Interviewer: The target is the plasmid maintenance system killer protein from Bacteroidaceae.

Target sequence: MEVVFEKEYLRAMYETGQCADKKHRYQPAIIRKYIQTINLMRKLHNVMGLCQYNSLRYEKLKGDKAGLSSVRVNDQYRIEFKEYTEDGETIATICNIVDLSNHYK

Starting binder: QEFDYAELEDLSDEQADALVDYMIDFFGSPAEALKEFDELMPDPNDAPLLAFLLGEPFARAGGRLFERNGPRIRARLERRAEEEAAQ

The two are predicted to dock like this:
């Protein structure tokens, strides 16, 4: 499926393996998993493909993050994204990456 | 050492050691590699995910690599994590 990025630092991190944004400091291993998780998403036909991997913990977020979905990177980080359905489809085929979020505060 | 893991069923000791070294580097430490192994391996559908995350040549080998060699890989990861903790 198609993956796009809401913020420049997210796209640059996927493309270069480095994060130049001073407000977001990620260990190299986290960036490697982020890249490979996005590569997996791009190989899947649609978001339902994420359900086949229980450890991704694919879910639609609730509360103040309603409208976002997430997949696990590790115990500390998840990828948060918006889903879009193309014309004539019933299942989302486009993911817009919004954040690489540390869900331990 | 470069091995074509996609052609292998059972790993030699050398091949297992090389795979474990790679996993430790990819995940950042022996402790992190063991933690991620234990998160991914209990579900047989996640073994292919582990192979994919590591990239080539492991992605081509698929989940079979870890399903067949899991105990030997885990034992090595655990030993390396214990050695790191003792330093």
């Amino acid at each position: 499926m198609e993956v796009v990025f809401e913020k420049e630092y997210l796209r640059a991190m996927y493309e270069t393996g480095q994060c130049a944004d001073k407000k977001h400091r990620y260990q190299p291993a986290i960036i490697r998993k982020y890249i490979q998780t996005i590569n997996l998403m791009r190989k899947l036909h649609n978001v339902m493909g994420l359900c086949q991997y229980n450890s991704l913990r694919y879910e639609k977020l609730k509360g103040d993050k309603a409208g976002l979905s997430s997949v696990r990177v590790n115990d500390q980080y998840r990828i948060e994204f918006k889903e879009y359905t193309e014309d004539g489809e019933t299942i989302a085929t486009i993911c817009n990456i919004v954040d690489l979020s540390n869900h331990y505060k | 050492q470069e091995f074509d893991y996609a052609e292998l069923e059972d790993l030699s000791d050398e091949q297992a050691d090389a795979l474990v070294d790679y996993m430790i580097d990819f995940f950042g430490s022996p402790a992190e590699a063991l933690k991620e192994f234990d998160e991914l391996m209990p579900d047989p559908n996640d073994a292919p995910l582990l192979a994919f995350l590591l990239g080539e040549p492991f992605a081509r080998a698929g989940g079979r690599l870890f399903e067949r060699n899991g105990p030997r890989i885990r034992a090595r990861l655990e030993r390396r994590a214990e050695e790191e903790a003792a330093q």

All structures and binding effects here are model predictions, so experiments might show something different.

Give a verdict on proline in place of the binder's Asp46, with leucine in place of Phe52: tighter, looser or the same?

Designer: Looser, by prediction. Asp46 hydrogen-bonds to the target's Asn54 and Ser55, which proline's side chain cannot do. Phe52 lies against target Asn39, Leu40 and Lys43, while the smaller leucine reaches only Leu40 and Tyr53. Either change could be responsible, and neither is kept.

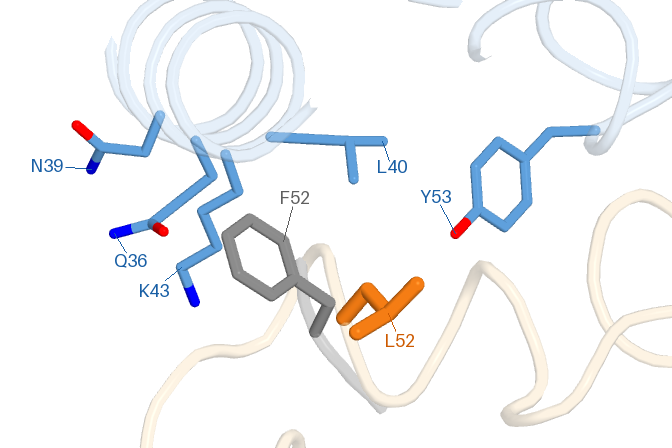
Leucine in place of Phe52 near target Asn39, Leu40 and Lys43, with the old side chain gray, the new one orange and target residues blue. These views use one predicted model apiece and draw its polar contacts as dashes; the text counts only contacts that most of the models share.

Interviewer: What does glutamate in place of Asp25, with aspartate in place of Phe52, do to binding?

Designer: It impairs predicted binding. Glu25 preserves the backbone hydrogen bond to target Arg32. Asp52 forms a salt bridge with target Lys43 but loses Asn39 and the backbone bond to Gln36. A charge pair probably cannot replace the ring's broad contact, so the starting design stays.

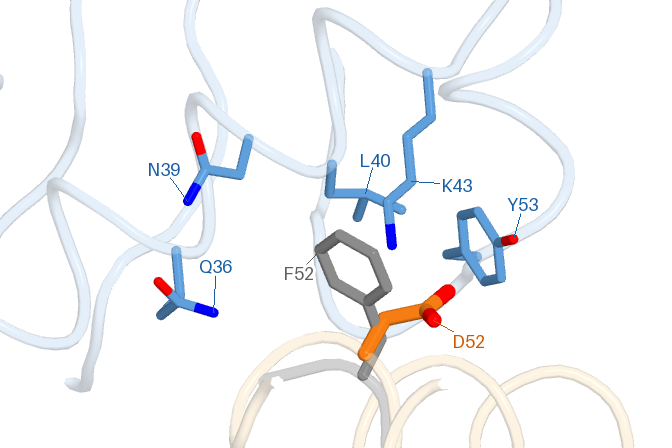
Aspartate in place of Phe52, with target Gln36, Asn39, Leu40 and Lys43.

Interviewer: Does glutamate in place of both Asp46 and Leu53 make a better or a worse binder?

Designer: A worse one, as modelled. Glu46 retains the hydrogen bonds, but the binder's nearby Asp43 loses its hold on target Asn54, perhaps because of the longer side chain. Glu53 trades packing on target Gln36 for a salt bridge with Lys33. Both mutations are discarded.

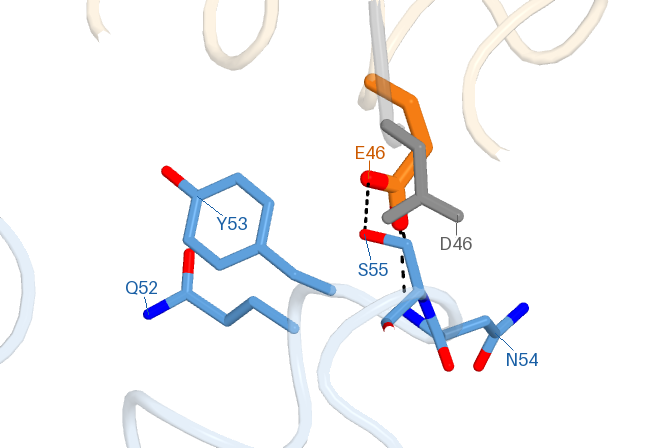
Glutamate in place of Asp46 beside target Tyr53, Asn54 and Ser55.

Interviewer: Would dropping the variant with tryptophan in place of Asp25 mean missing a better binder?

Designer: Yes, it is predicted to bind better. Aspartate holds target Arg32 only through a backbone hydrogen bond. Tryptophan keeps that bond and also packs against the arginine, whose flat, positive group suits an aromatic ring. This becomes the best design so far.

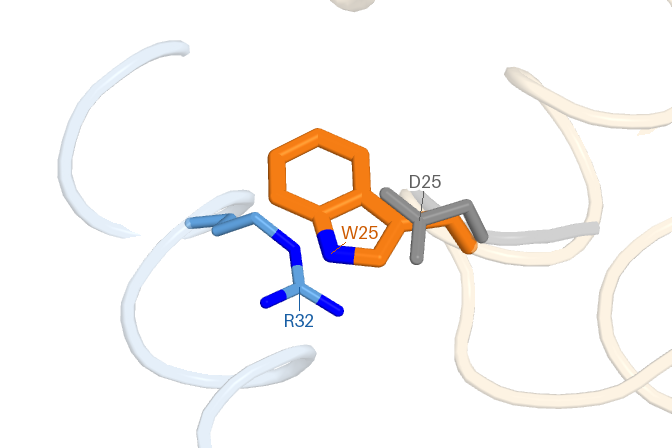
Tryptophan in place of Asp25 next to target Arg32.

Interviewer: Tighter, looser or the same with glutamate in place of Phe26 and histidine in place of Phe52?

Designer: Much looser, the predictions say. Phe26 spans target Arg32, Lys33 and Gln36, whereas glutamate keeps only Arg32. His52 holds on to target Leu40 alone. Two broad hydrophobic contacts shrink at once, which probably explains the size of the loss. Both phenylalanines stay.

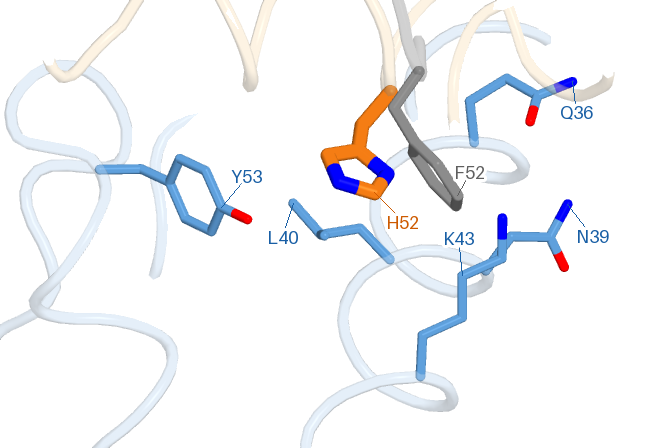
Histidine in place of Phe52 among target Asn39, Leu40 and Lys43.

Interviewer: Explain the effect of glutamine in place of Phe26 and methionine in place of Phe27.

Designer: They sharply impair computed binding and are not kept. Gln26 loses target Lys33 and Gln36, and Met27 merely grazes Ala29 and Lys33, where Phe27 rests on the lysine. This target helix seems to favor rings lying across the carbon stems of its long polar side chains.

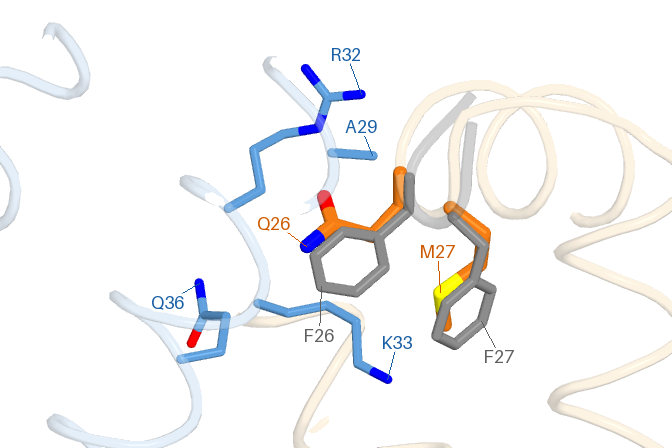
Glutamine in place of Phe26 and methionine in place of Phe27, with target Ala29, Arg32, Lys33 and Gln36.

Interviewer: Is the binder better or worse with alanine in place of Glu32 and arginine in place of Asp46?

Designer: Far worse in the prediction, and discarded. No reliable bound arrangement emerges, so the new contacts cannot be read. Glu32 has no stable contact to lose, which makes position 46 the likelier cause. A long, positive arginine is a poor substitute for the compact hydrogen-bond acceptor at target Ser55.

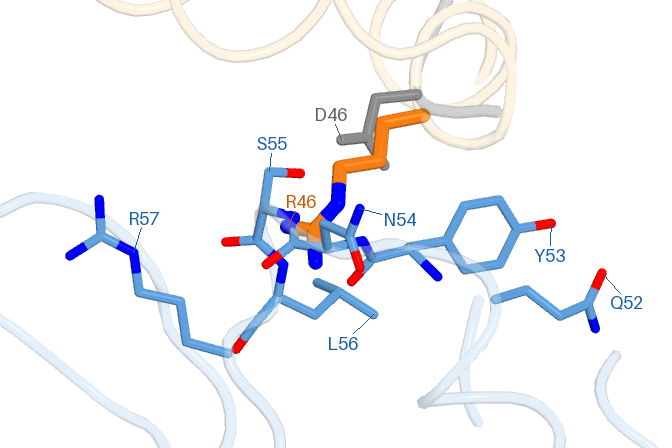
Arginine in place of Asp46, laid onto the earlier design's pose near target Asn54, Ser55 and Arg57.

Interviewer: If I skip proline in place of Leu8 with methionine in place of the binder's Leu40, do I miss an improvement?

Designer: Yes, predicted binding improves, and this is now the best design so far. The contacts do little to explain it. Position 8, in a loop, has no lasting target contact either way. Leu40 packs on target Ser55, while methionine only brushes Ser55 and Lys33. The binder's Glu36 does gain contact with target Asn74.

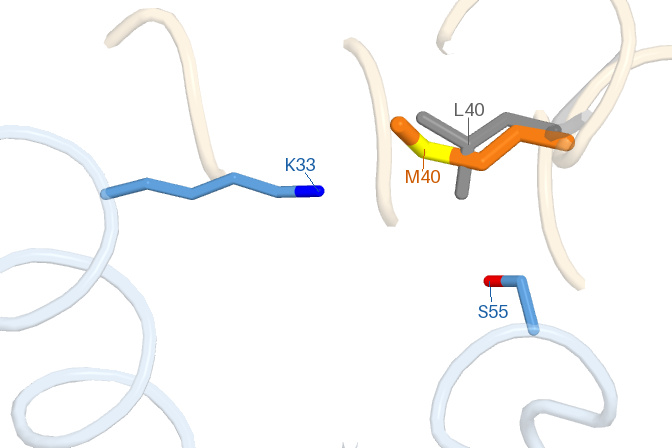
Methionine in place of the binder's Leu40, with target Lys33 and Ser55.

Interviewer: What is the verdict on glutamate in place of Pro48 and phenylalanine in place of Leu53?

Designer: Tighter, as computed, so both are carried forward. Phe53 keeps leucine's contacts with target Gln36 and extends to Lys33, and the binder's Asn45 now meets target Tyr53. Position 48 makes no steady contact before or after, though removing proline might alter the third helix. This variant cannot separate the two effects.

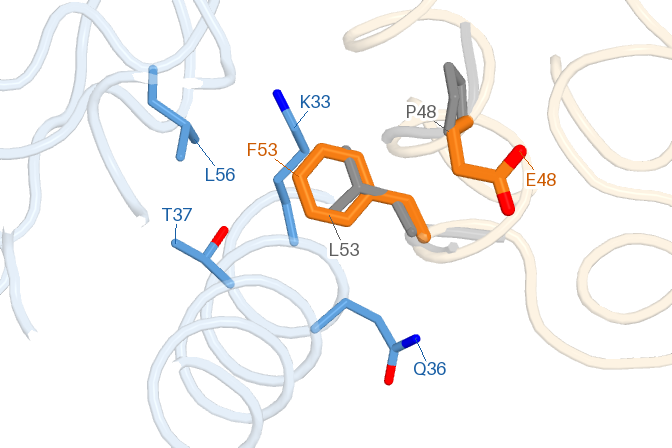
Phenylalanine in place of Leu53 and glutamate in place of Pro48, with target Lys33 and Gln36.

Interviewer: How do lysine in place of Glu39 and phenylalanine in place of Asp46 affect binding?

Designer: They greatly impair it in the model. Glu39 forms a salt bridge with target Arg57. Lysine pairs with Asp75 instead, but brings positive charge close to Arg57 and Arg72. Phe46 gives up the Ser55 hydrogen bonds and finds no stable contact of its own. Neither is retained.

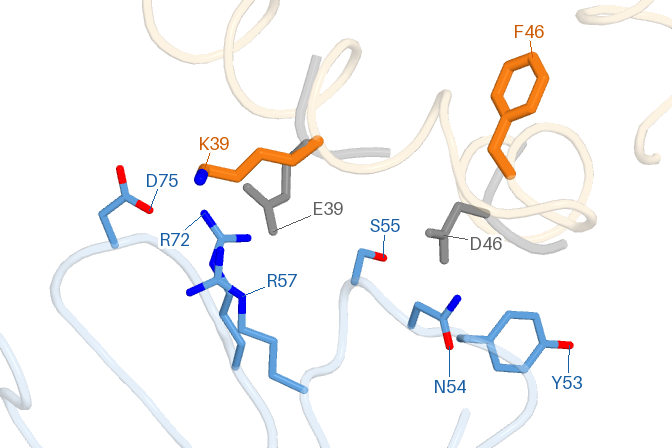
Lysine in place of Glu39 and phenylalanine in place of Asp46, with target Ser55, Arg57, Arg72 and Asp75.

Interviewer: Better or worse with glutamine in place of Glu39 and methionine in place of Leu49?

Designer: Neither; predicted binding is comparable, so the best design so far stands. Gln39 loses the Arg57 salt bridge but hydrogen-bonds to target Arg72 and no longer puts negative charge beside Asp75, which may balance out. Met49 covers target Leu40, Tyr53 and Leu56, just as leucine does.

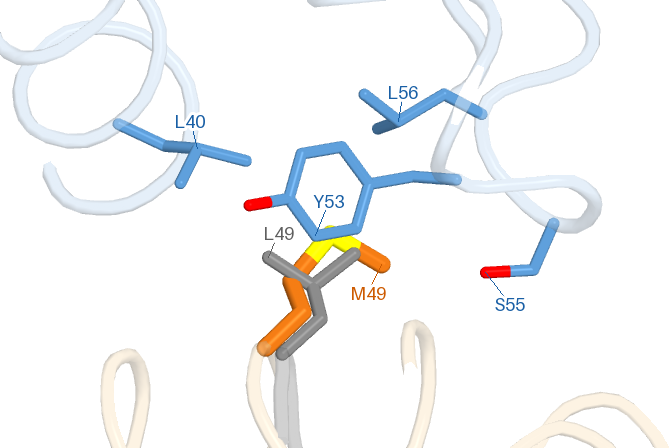
Methionine in place of Leu49 against target Leu40, Tyr53 and Leu56.

Interviewer: Would leaving out leucine in place of Phe53 cost us a better binder?

Designer: No, it is expected to bind about the same, and Phe53 stays. Leucine loses target Lys33 but keeps the packing and backbone bond at Gln36. Since this reversal costs so little, the ring alone cannot be credited with the earlier gain that came with Glu48.

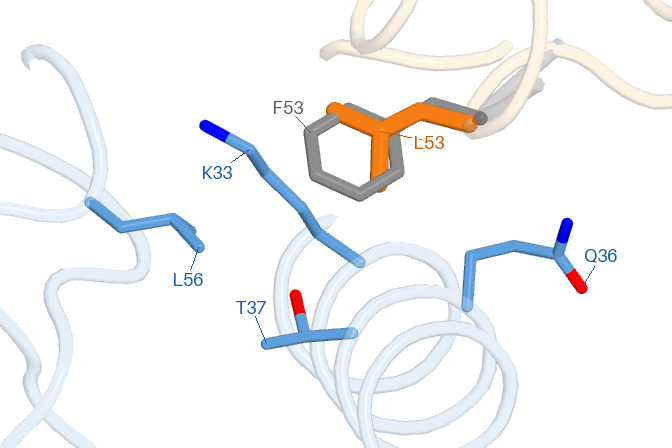
Leucine in place of Phe53 near target Lys33 and Gln36.

Interviewer: And leucine in place of Glu32: tighter, looser or the same?

Designer: The same, by prediction. Glu32, on the binder's second helix, only skims target Asn74, and leucine makes no consistent contact. With nothing to pack against, a hydrophobic side chain probably has little to offer. Glutamate remains.

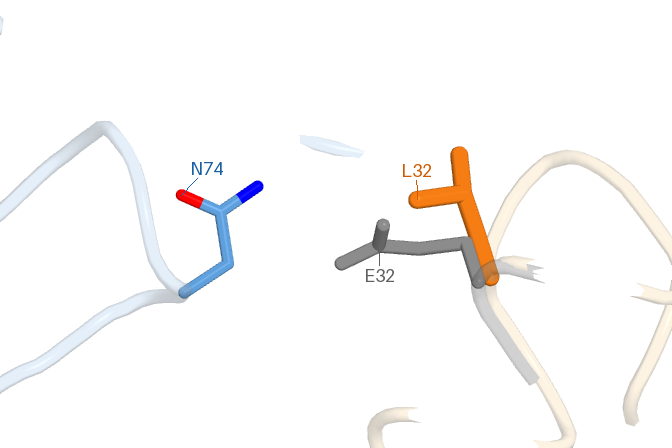
Leucine in place of Glu32, with target Asn74.

Interviewer: Explain what tyrosine in place of Trp25 does.

Designer: It leaves modelled binding essentially unchanged. Tyrosine keeps the backbone bond and the packing on target Arg32, and adds another hydrogen bond to it with no clear benefit. The aromatic face appears to be what counts. Trp25 is retained.

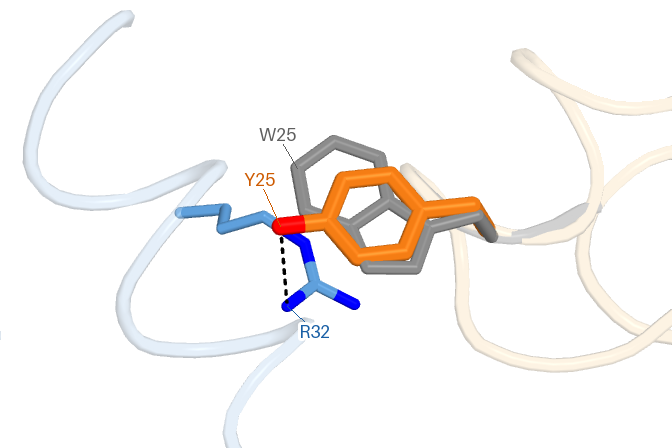
Tyrosine in place of Trp25 beside target Arg32.

Interviewer: Do asparagine in place of Lys35 and glutamine in place of Leu49 give a better or a worse binder?

Designer: A worse one, as predicted, so both are left behind. At position 35, a salt bridge with target Asp75 becomes a hydrogen bond. Gln49 bonds to target Ser55 but loses Leu56, and it places a polar amide against Leu40 and Tyr53, where a hydrophobic group probably fits better.

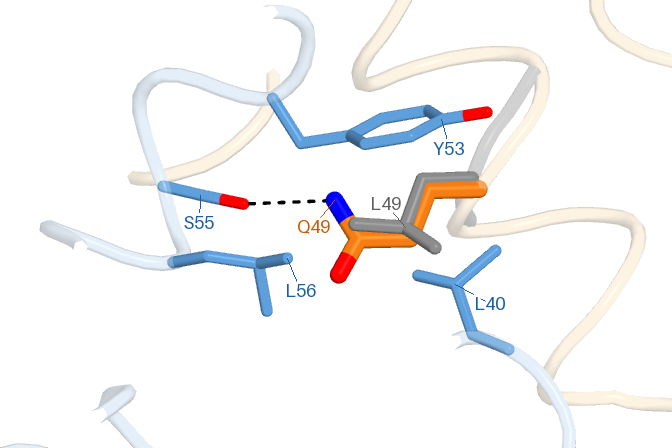
Glutamine in place of Leu49 among target Leu40, Tyr53, Ser55 and Leu56.

Interviewer: Would I miss a better binder by passing over aspartate in place of Lys35?

Designer: No, computed binding is about the same, and Lys35 stays. The salt bridge to target Asp75 disappears with nothing replacing it, so it seems dispensable. That points to Gln49 as the likelier cause of the previous variant's decline.

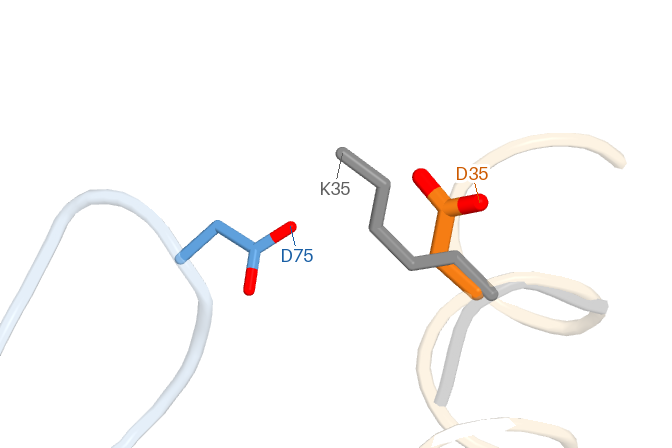
Aspartate in place of Lys35, with target Asp75.

Interviewer: Give a verdict on phenylalanine in place of Leu49 and isoleucine in place of Phe53.

Designer: About the same in the model, so neither is adopted. Phe49 keeps target Leu40, Tyr53 and Leu56 and also reaches Lys33. Ile53 matches phenylalanine's contacts with Lys33 and Gln36. Both positions seem to accept hydrophobic side chains of different shapes.

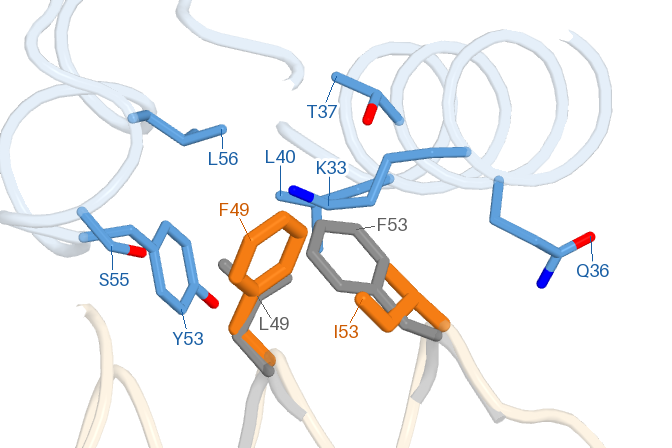
Phenylalanine in place of Leu49 and isoleucine in place of Phe53, with target Lys33, Gln36, Leu40, Tyr53 and Leu56.

Interviewer: Which design is best overall?

Designer: The one carrying Pro8, Trp25, Met40, Glu48 and Phe53. It is predicted to bind far better than the starting design, with a confidently modelled interface.

Final sequence: QEFDYAEPEDLSDEQADALVDYMIWFFGSPAEALKEFDEMMPDPNDAELLAFFLGEPFARAGGRLFERNGPRIRARLERRAEEEAAQ

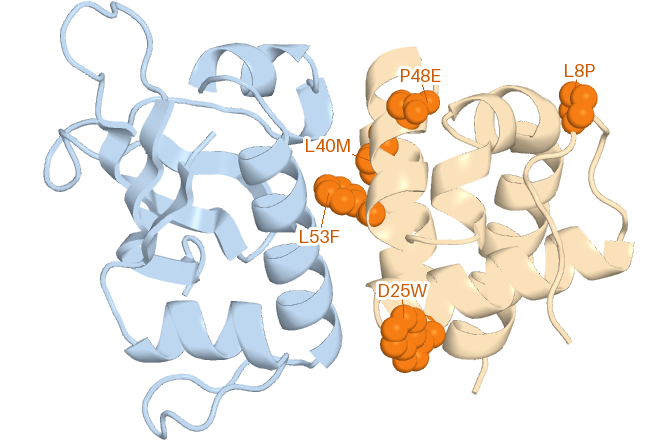
The whole final complex, with the target pale blue, the binder pale orange and side chains that differ from the start as orange spheres.

Interviewer: What does this target want from a binder?

Designer: The predictions favor aromatic and hydrophobic cover along the target helix from Arg32 to Lys43. That means tryptophan or tyrosine at binder position 25 and phenylalanine at 26, 27 and 52. Position 49 takes leucine, methionine or phenylalanine against target Leu40, Tyr53 and Leu56, and position 53 takes phenylalanine, leucine or isoleucine against Gln36.

On the polar side, they favor aspartate at binder position 46 for the target's Ser55 loop, and glutamate or glutamine at 39 near its arginines. The binder's Glu36 pairs with target Lys33 and Arg72 but is never varied, while positions 32 and 35 look tolerant.

The predictions argue against replacing Asp46, putting positive charge at 39, or trading the hydrophobic contacts for polar ones, even where a new salt bridge forms. Those warnings come from paired mutations, so each position's share remains an inference.